FliS is a flagellar secretion chaperone, and our target is the version from Atribacterota, or possibly one domain of it. The site is mostly helical: a greasy patch of Leu24, Leu27, Leu28, Gly31, Phe35 and Ile61, along with the charged Arg23, Arg34, Arg57, Lys60 and Glu64, and Pro21 in a loop.

The target sequence: MNAYMNVVRSYKQNDIDTSSPLRLVVLLYDGAIRFFQLSEKAYSEGDTGKARMYILRAEKIILELLSSLNFEEGGEIAENLANLYRFIIGHCAEINETKYREIIGANCKILTGLREAWSQLEREPNPE

The starting nanobody: QVQLVESGGGSVQAGGSLRLSCAASGYTDSLKLLGWFRQAPGKEREGVAALMTLIDFTYYADSVKGRFTVSLDNAKNTVYLQMNSLKPEDTALYYCAASSRLSVGVLDPDNYAYWGQGTQVTVSA

A model of the two together, with the target as the first chain:
């Protein structure tokens, strides 16, 4: 079981009124991961303008995820997800020439773990 | 407010191609869902293709997969529907639609707040 499964599973069980269906959440994670990867590719090709544009697109997706959290219903679990999203956003603000790949790698690792956990819950029967 | 204006409709023989355009104006930066719908005589309006602008995700009705392609030109605020291998059953009034909200029902017309006036596509045998 990946490290993020407990966080995601607890959120699903406690946030029955979320505005984002599980399938939409997985699509948003895939989009953010893709934009971080495109940013790294653009950076390696010397196109720093495009690299920054893809970071901003990824951040916009993370902000959408953050805005969709239901803190009233989700409580501490929603706060844990929010902290992970804020961590990812904060990493983007620290990006520079010496930390570029480190930051992209860390953000993608977090998102991939969460994406897999959400995808696994999408395939499971609703425990109502 | 958002205004949508379709163009590019017309008559074509089966097997042909057409490219529809939808020019968007107004508060277009807020649009998260863009869609193409169609209504044939005697039928209900149905979703054809959609694009989620946030993630560049496209989705198609089964009846048009592999033949139609939706795309967005952000510089021109214009969404396109490239229609290839057209069939007589593709004959319909085609509408462009948009929403400022994401949803999974991307081919459901109830999820769209803004609509164009439509452009006629006629495909003859």
């Amino acid at each position: 079981m990946n490290a993020y499964m407990n966080v995601v599973r607890s959120y699903k069980q406690n946030d029955i009124d979320t505005s984002s269906p599980l399938r939409l959440v997985v699509l948003l994670y895939d989009g953010a991961i893709r934009f971080f990867q495109l940013s790294e590719k653009a950076y390696s090709e010397g196109d720093t303008g495009k690299a920054r544009m893809y970071i901003l697109r990824a951040e916009k997706i993370i902000l959408e995820l953050l805005s969709s959290l239901n803190f009233e219903e989700g409580g501490e679990i929603a706060e844990n997800l929010a902290n992970l999203y804020r961590f990812i956003i904060g990493h983007c603000a620290e990006i520079n020439e010496t930390k570029y790949r480190e930051i992209i790698g860390a953000n993608c690792k977090i998102l991939t773990g969460l994406r897999e956990a959400w995808s696994q819950l999408e395939r499971e029967p609703n425990p109502e | 407010q958002v205004q949508l204006v379709e163009s590019g409709g017309g008559s074509v023989q089966a097997g042909g191609s057409l490219r529809l355009s939808c020019a968007a104006s107004g508060y277009t930066d807020s649009l998260k869902l863009l869609g193409w719908f169609r209504q044939a005589p005697g039928k209900e309006r149905e979703g054809v293709a959609a694009l989620m602008t946030l993630i560049d995700f496209t989705y198609y009705a089964d009846s048009v997969k592999g033949r139609f392609t939706v795309s967005l030109d952000n510089a021109k605020n214009t969404v396109y529907l490239q229609m290839n291998s057209l069939k007589p059953e593709d004959t319909a009034l085609y509408y462009c639609a948009a929403s400022s909200r994401l949803s999974v029902g991307v081919l459901d017309p109830d999820n769209y707040a803004y609509w164009g006036q439509g452009t006629q596509v006629t495909v003859s045998a």

Residues are numbered sequentially along each chain, not by an antibody scheme. Every structure and outcome here comes from computation, not measurement. Each mutant is built on the running best, initially the starting nanobody, and compared with it.

What happens with leucine in place of Asp29 and tyrosine in place of Phe57? Asp29, in CDR1, grazes the target's Lys60, while Phe57, in CDR2, rests on the target's Leu27.

Result: Predicted binding is about the same, and the starting design stays. Both new residues keep the old contacts, suggesting room for an extra hydroxyl at 57 and little need for charge at 29.

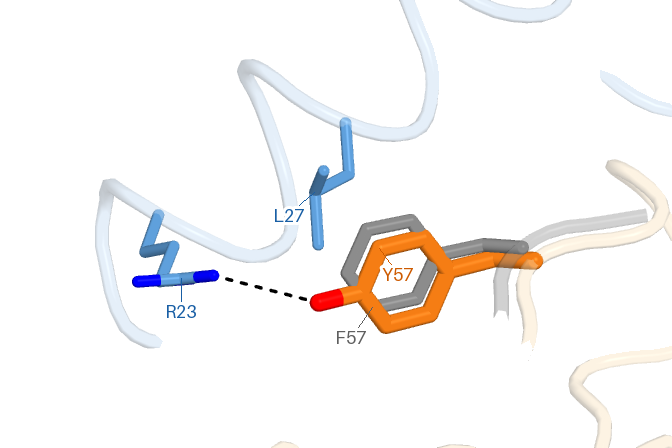
Tyrosine in place of Phe57 near the target's Arg23 and Leu27, with the old side chain gray, the new one orange and target residues blue. Here and below, any dashes link polar atoms that lie close in one sampled model; the text follows the consensus of the predictions, so the two can differ.

What about leucine in place of Asp29 with glutamine in place of Asp56? Asp29 skims the target's Lys60, and Asp56 forms a salt bridge with the target's Arg57.

Result: The mutant is far less likely to bind, by the model, which cannot place it reliably. The same leucine was tolerated before, so suspicion falls on neutral glutamine, which cannot form the salt bridge.

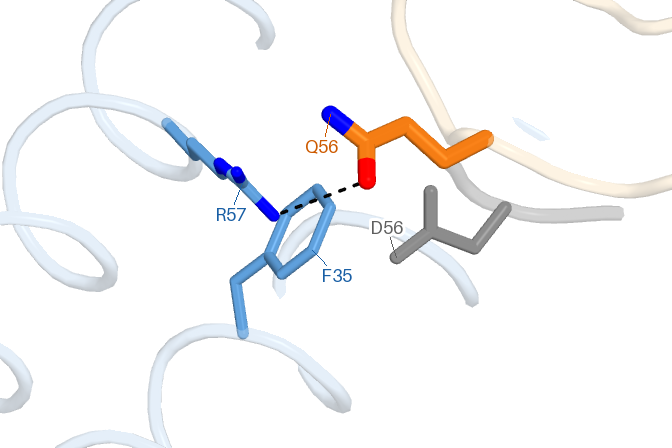
Glutamine in place of Asp56, with the target's Phe35 and Arg57.

How does CDR3 take glutamate in place of Val104 and valine in place of Pro109? Val104 lies against the target's Pro21 and Leu24; Pro109 has no consistent contact.

Result: The pair is predicted to strengthen binding and becomes the running best. Glu104 meets the target's Pro21 and Arg23, and the binder's Ile55 gains a backbone hydrogen bond to the target's Arg34. An acid beside an arginine is a plausible reason, though Val109 could help indirectly without touching the target.

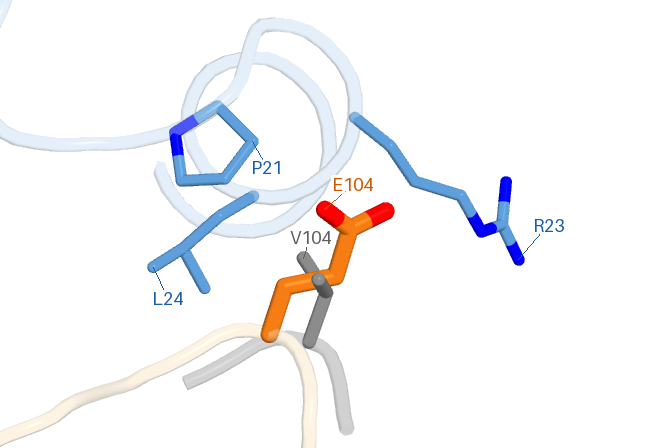
Glutamate in place of Val104, with the target's Pro21, Arg23 and Leu24.

What follows from lysine in place of Phe57 and valine in place of Glu104? The phenylalanine leans on the target's Leu27, the glutamate on its Pro21 and Arg23.

Result: This mutant is predicted to bind worse. Lys57 still reaches the target's Leu27, and Val104 touches its Pro21, Arg23 and Leu24. With the contacts preserved, the cost may lie in losing the negative charge near Arg23.

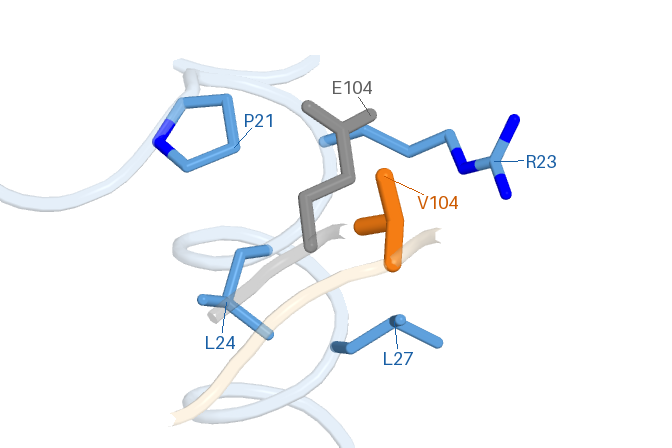
Valine in place of Glu104, with the target's Pro21, Arg23, Leu24 and Leu27.

And arginine in place of Phe57, again with valine in place of Glu104? The outgoing residues contact the target's Leu27 and its Pro21 and Arg23, respectively.

Result: The calculation disfavors it. The new arginine lies along the target's Leu27, and Val104 meets its Arg23 and Leu24. Removing the glutamate is common to both setbacks, but so is adding a positive charge at 57, so these mutants cannot separate the two.

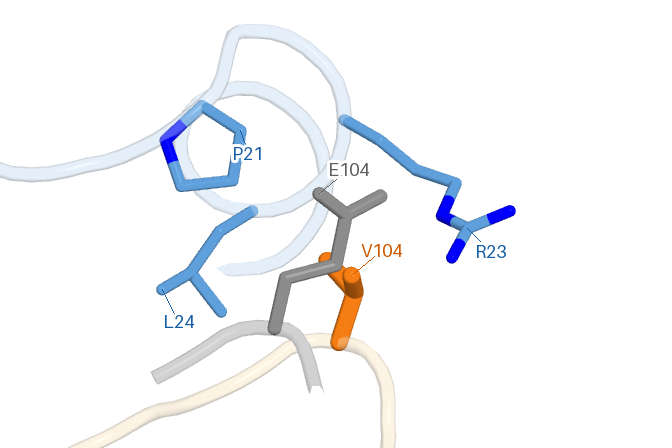
Valine in place of Glu104, beside the target's Pro21, Arg23 and Leu24.

How do isoleucine in place of Glu104 and proline in place of Val106 fare? Glu104 sits by the target's Pro21 and Arg23, while Val106 makes no lasting contact.

Result: They are predicted to weaken binding greatly. Ile104 touches the target's Arg23 and Leu24, and Pro106 stays off the interface. The acid is gone again, and proline's rigid backbone may also distort CDR3.

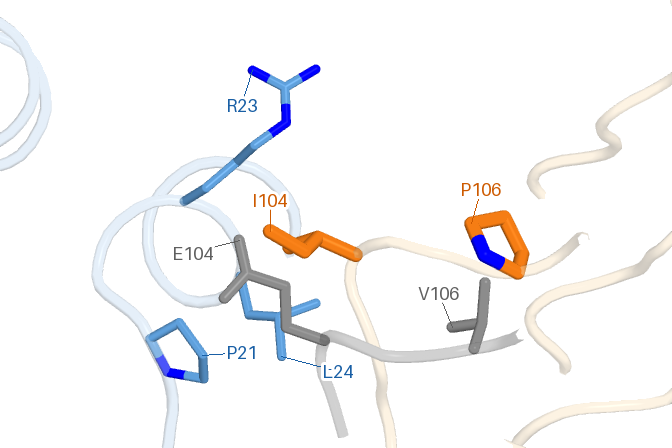
Isoleucine in place of Glu104 and proline in place of Val106, with the target's Pro21, Arg23 and Leu24.

What comes of isoleucine in place of Thr53 and arginine in place of Leu102? Thr53 has a backbone hydrogen bond to the target's Arg57, and Leu102 nestles against the target's Leu28 and Glu64.

Result: The mutant is predicted to bind far worse, with no trustworthy binding position. Arginine might pair with Glu64, but it also brings charge to a greasy patch, and the bulkier isoleucine could disturb CDR2.

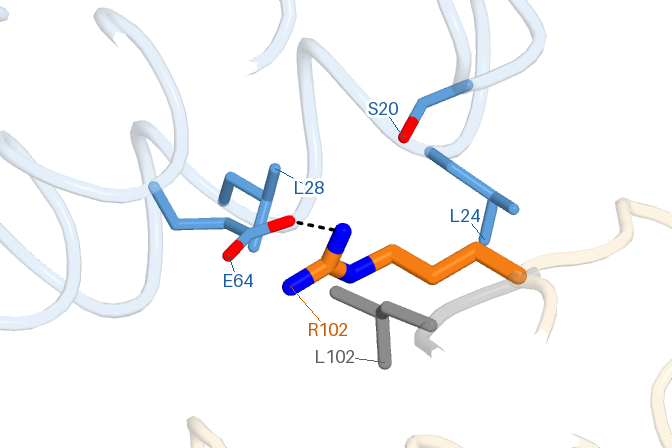
Arginine in place of Leu102, with the target's Ser20, Leu24, Leu28 and Glu64.

What does CDR2 make of valine in place of Leu54 and tyrosine in place of Ile55? Leu54 contacts the target's Lys60, Ile61 and Glu64, and Ile55 covers its Leu27, Leu28, Gly31 and Ile61. They also make backbone hydrogen bonds to the target's Arg57 and Arg34, respectively.

Result: The calculation strongly disfavors the pair and settles on no convincing complex. Valine may be too short, or tyrosine too large for the hollow over Gly31.

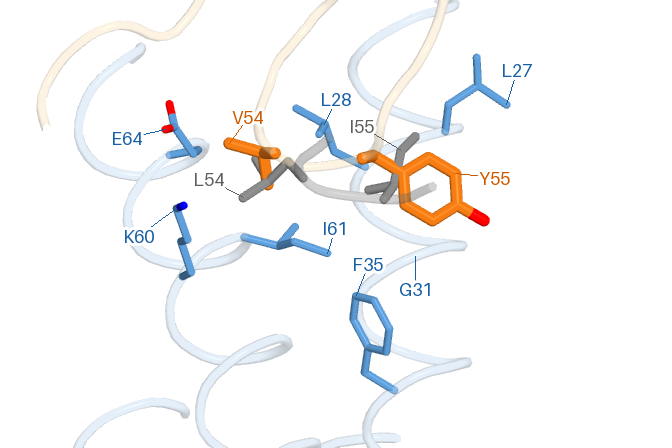
Valine in place of Leu54 and tyrosine in place of Ile55, with the target's Leu27, Leu28, Gly31, Lys60, Ile61 and Glu64.

What about aspartate in place of Thr53 and tyrosine in place of Leu102? The threonine has its backbone hydrogen bond to the target's Arg57; the leucine adjoins the target's Leu28 and Glu64.

Result: Binding is predicted to be much weaker. Asp53 keeps the hydrogen bond, while Tyr102 touches the target's Leu24 and Glu64 but misses Leu28. The ring may fit poorly, though the new charge at 53 could also matter.

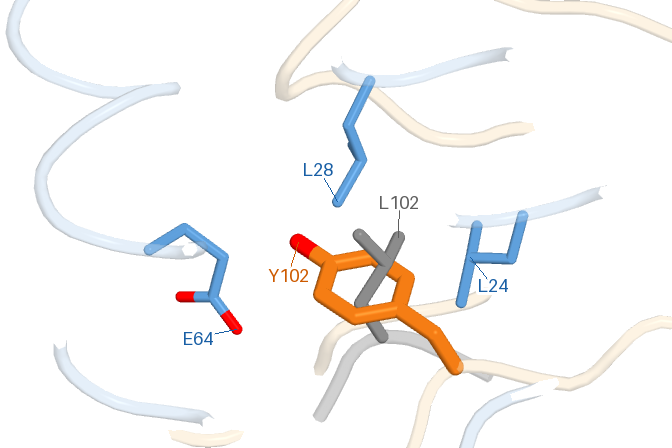
Tyrosine in place of Leu102, with the target's Leu24, Leu28 and Glu64.

Where do asparagine in place of Leu102 and valine in place of Glu104 lead? Leu102 contacts the target's Leu28 and Glu64, and Glu104 its Pro21 and Arg23.

Result: By the model, this mutant is much less likely to bind, and its placement is uncertain. Earlier mutants carrying Val104 suffered less, which hints that polar asparagine is a poor substitute for leucine here.

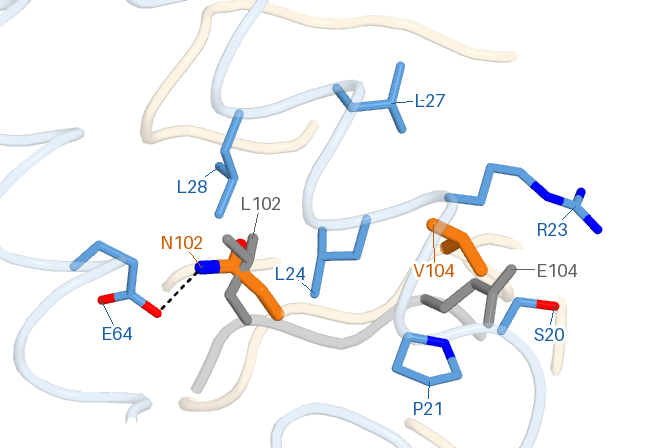
Asparagine in place of Leu102 and valine in place of Glu104, with the target's Pro21, Arg23, Leu24, Leu28 and Glu64.

How do lysine in place of Phe57 and arginine in place of Gly105 work together? Phe57 rests on the target's Leu27, and Gly105 has no regular partner.

Result: The calculation favors this mutant, making it the running best. Lys57 keeps the Leu27 contact, and Arg105 forms a salt bridge with the target's Asp17. That pairing may outweigh two losses: Ile55's hydrogen bond to the target's Arg34 and Glu104's contact with its Pro21. Since Lys57 is acceptable here, its earlier setback points more toward the missing glutamate.

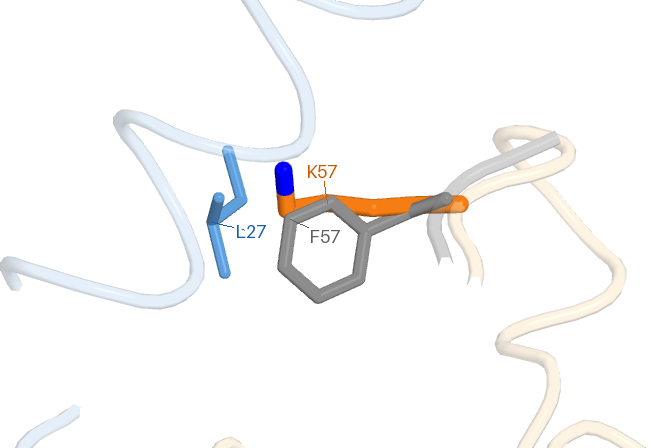
Lysine in place of Phe57, with the target's Leu27.

What happens with serine in place of Thr53 and glycine in place of Ser103? Thr53 makes the backbone hydrogen bond to the target's Arg57, and Ser103 sits against the target's Asp17.

Result: The edits are predicted to weaken binding. Ser53 keeps the bond, but Gly103 only brushes the target's Leu24, and Glu104 loses the salt bridge it has with the target's Arg23 in the running best. Glycine may loosen CDR3.

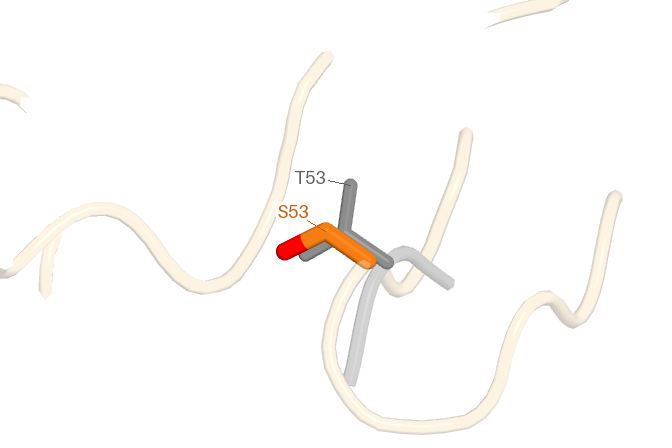
Serine in place of Thr53, with no target residue close enough to be drawn.

And lysine in place of Leu54 with glutamine in place of Arg105? Leu54 now contacts the target's Leu28, Lys60 and Glu64, while Arg105 pairs with its Asp17.

Result: The mutant is predicted to bind much worse, and no dependable complex emerges. Glutamine gives up the salt bridge, and lysine puts a positive charge beside the target's Lys60; either could be responsible.

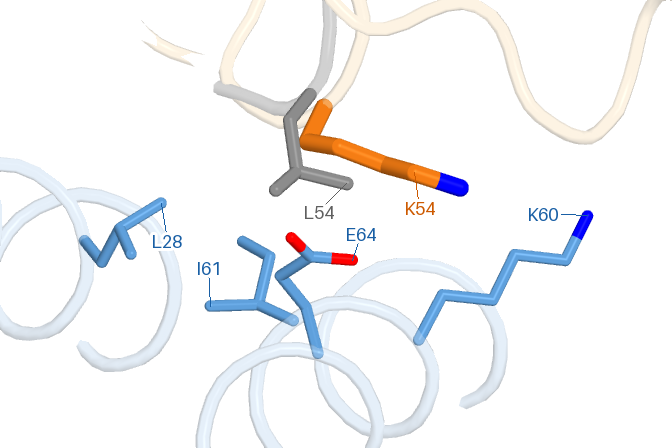
Lysine in place of Leu54, with the target's Leu28, Lys60, Ile61 and Glu64.

What comes of methionine in place of Leu54 and glycine in place of Lys57? The leucine lies against the target's Leu28, Lys60 and Glu64, the lysine against its Leu27.

Result: This pair is predicted to bind better and takes over as the running best. Met54 spans the target's Lys60, Ile61 and Glu64, while Gly57 makes no consistent contact. Glu104 regains the target's Pro21 but loses the Arg23 salt bridge. Flexible, nonpolar methionine may fit more snugly, or glycine may relax the loop; the contacts do not decide between them.

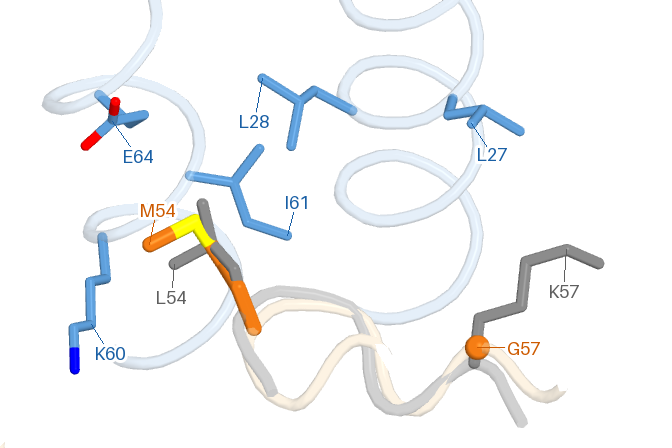
Methionine in place of Leu54 and glycine in place of Lys57, with the target's Leu27, Leu28, Lys60, Ile61 and Glu64.

How do glycine in place of Asp56 and aspartate in place of Ser103 fare? Asp56 holds its salt bridge to the target's Arg57, and Ser103 now only grazes the target's Leu24.

Result: The calculation heavily disfavors them. Asp103 remains marginal, but Gly56 loses touch with the target, and Thr53's hydrogen bond to the target's Arg57 disappears. Letting go of that arginine is the likeliest cause.

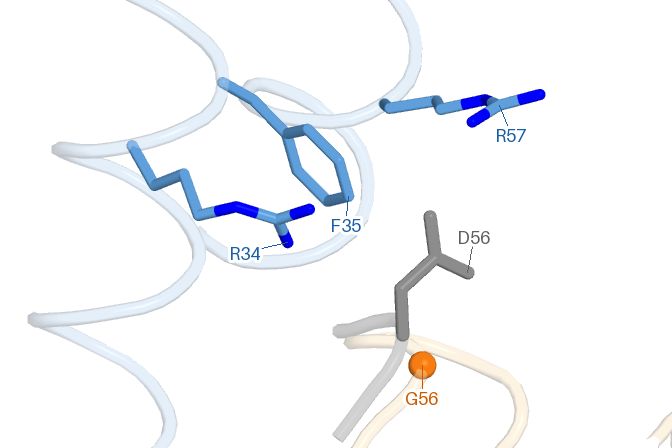
Glycine in place of Asp56, with the target's Arg34, Phe35 and Arg57.

What about leucine in place of Asp56 and phenylalanine in place of Tyr59? Asp56 pairs with the target's Arg57, while Tyr59 skims the target's Leu27.

Result: The mutant is less likely to bind, by the model. Leu56 settles against the target's Phe35 and Arg57, and Phe59 against its Leu27, but Thr53's hydrogen bond and Glu104's contact with the target's Pro21 are lost. Greasy contacts apparently compensate only partly for the salt bridge.

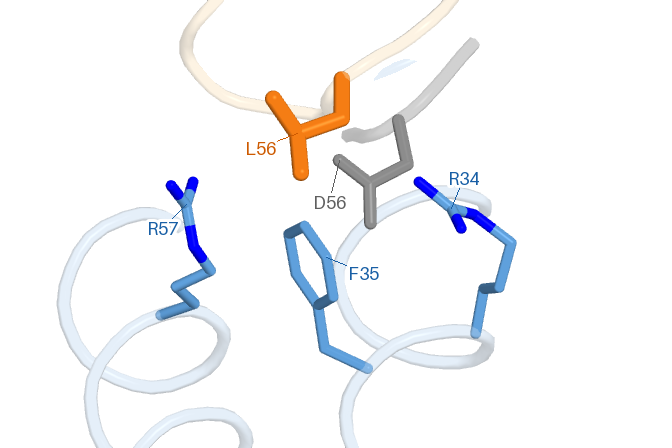
Leucine in place of Asp56, with the target's Arg34, Phe35 and Arg57.

What follows from tyrosine in place of Leu102 and arginine in place of Glu104? Leu102 now contacts the target's Glu64, and Glu104 its Pro21, Arg23 and Leu24.

Result: The edits are predicted to weaken binding sharply, leaving no reliable placement. Arg104 would face the like charge of the target's Arg23, and Tyr102 has already appeared in a large loss, so both are suspect.

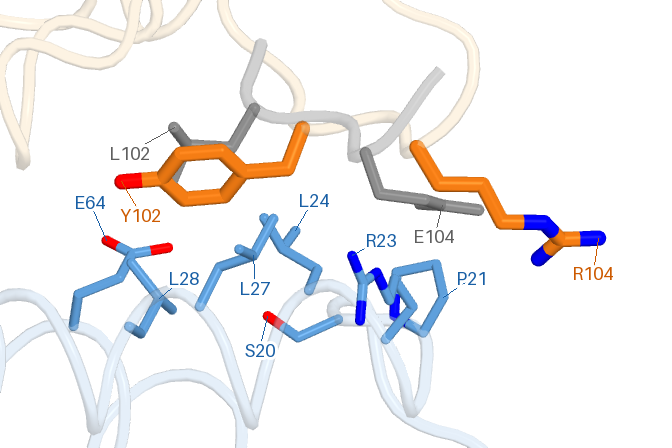
Tyrosine in place of Leu102 and arginine in place of Glu104, with the target's Pro21, Arg23, Leu24, Leu28 and Glu64.

The overall best carries Met54, Gly57, Glu104, Arg105 and Val109. It is predicted to bind far better than the starting nanobody, with a confidently modelled interface.

Its sequence: QVQLVESGGGSVQAGGSLRLSCAASGYTDSLKLLGWFRQAPGKEREGVAALMTMIDGTYYADSVKGRFTVSLDNAKNTVYLQMNSLKPEDTALYYCAASSRLSERVLDVDNYAYWGQGTQVTVSA

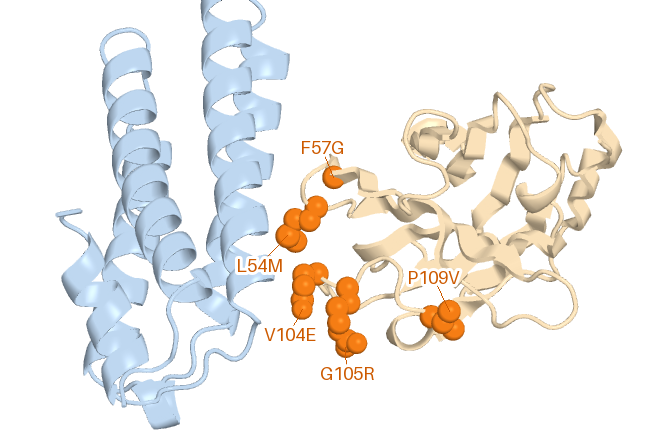
The final complex, with the target pale blue, the binder pale orange and side chains that differ from the start as orange spheres.

What does this target want from a binder? The predictions favor a nonpolar CDR2 core: Ile55 over the target's Leu27, Leu28, Gly31 and Ile61, Met54 along its Lys60, Ile61 and Glu64, and Met52 on its Leu24. Around that core, they favor Asp56 and Thr53 holding the target's Arg57, while the unedited Lys32 pairs with the target's Glu64. In CDR3 they favor leucine at 102 and glutamate at 104, near the target's Arg23. Arg105 arrives with a gain, though its salt bridge to the target's Asp17 is not among the final contacts. Binder position 57 appears tolerant.

The predictions argue against removing the acids at 56 and 104, replacing Thr53, putting polar or bulky residues at 102, shortening or charging 54, and enlarging 55. Because every mutant carries paired edits, these preferences are inferences, firmest where several mutants agree.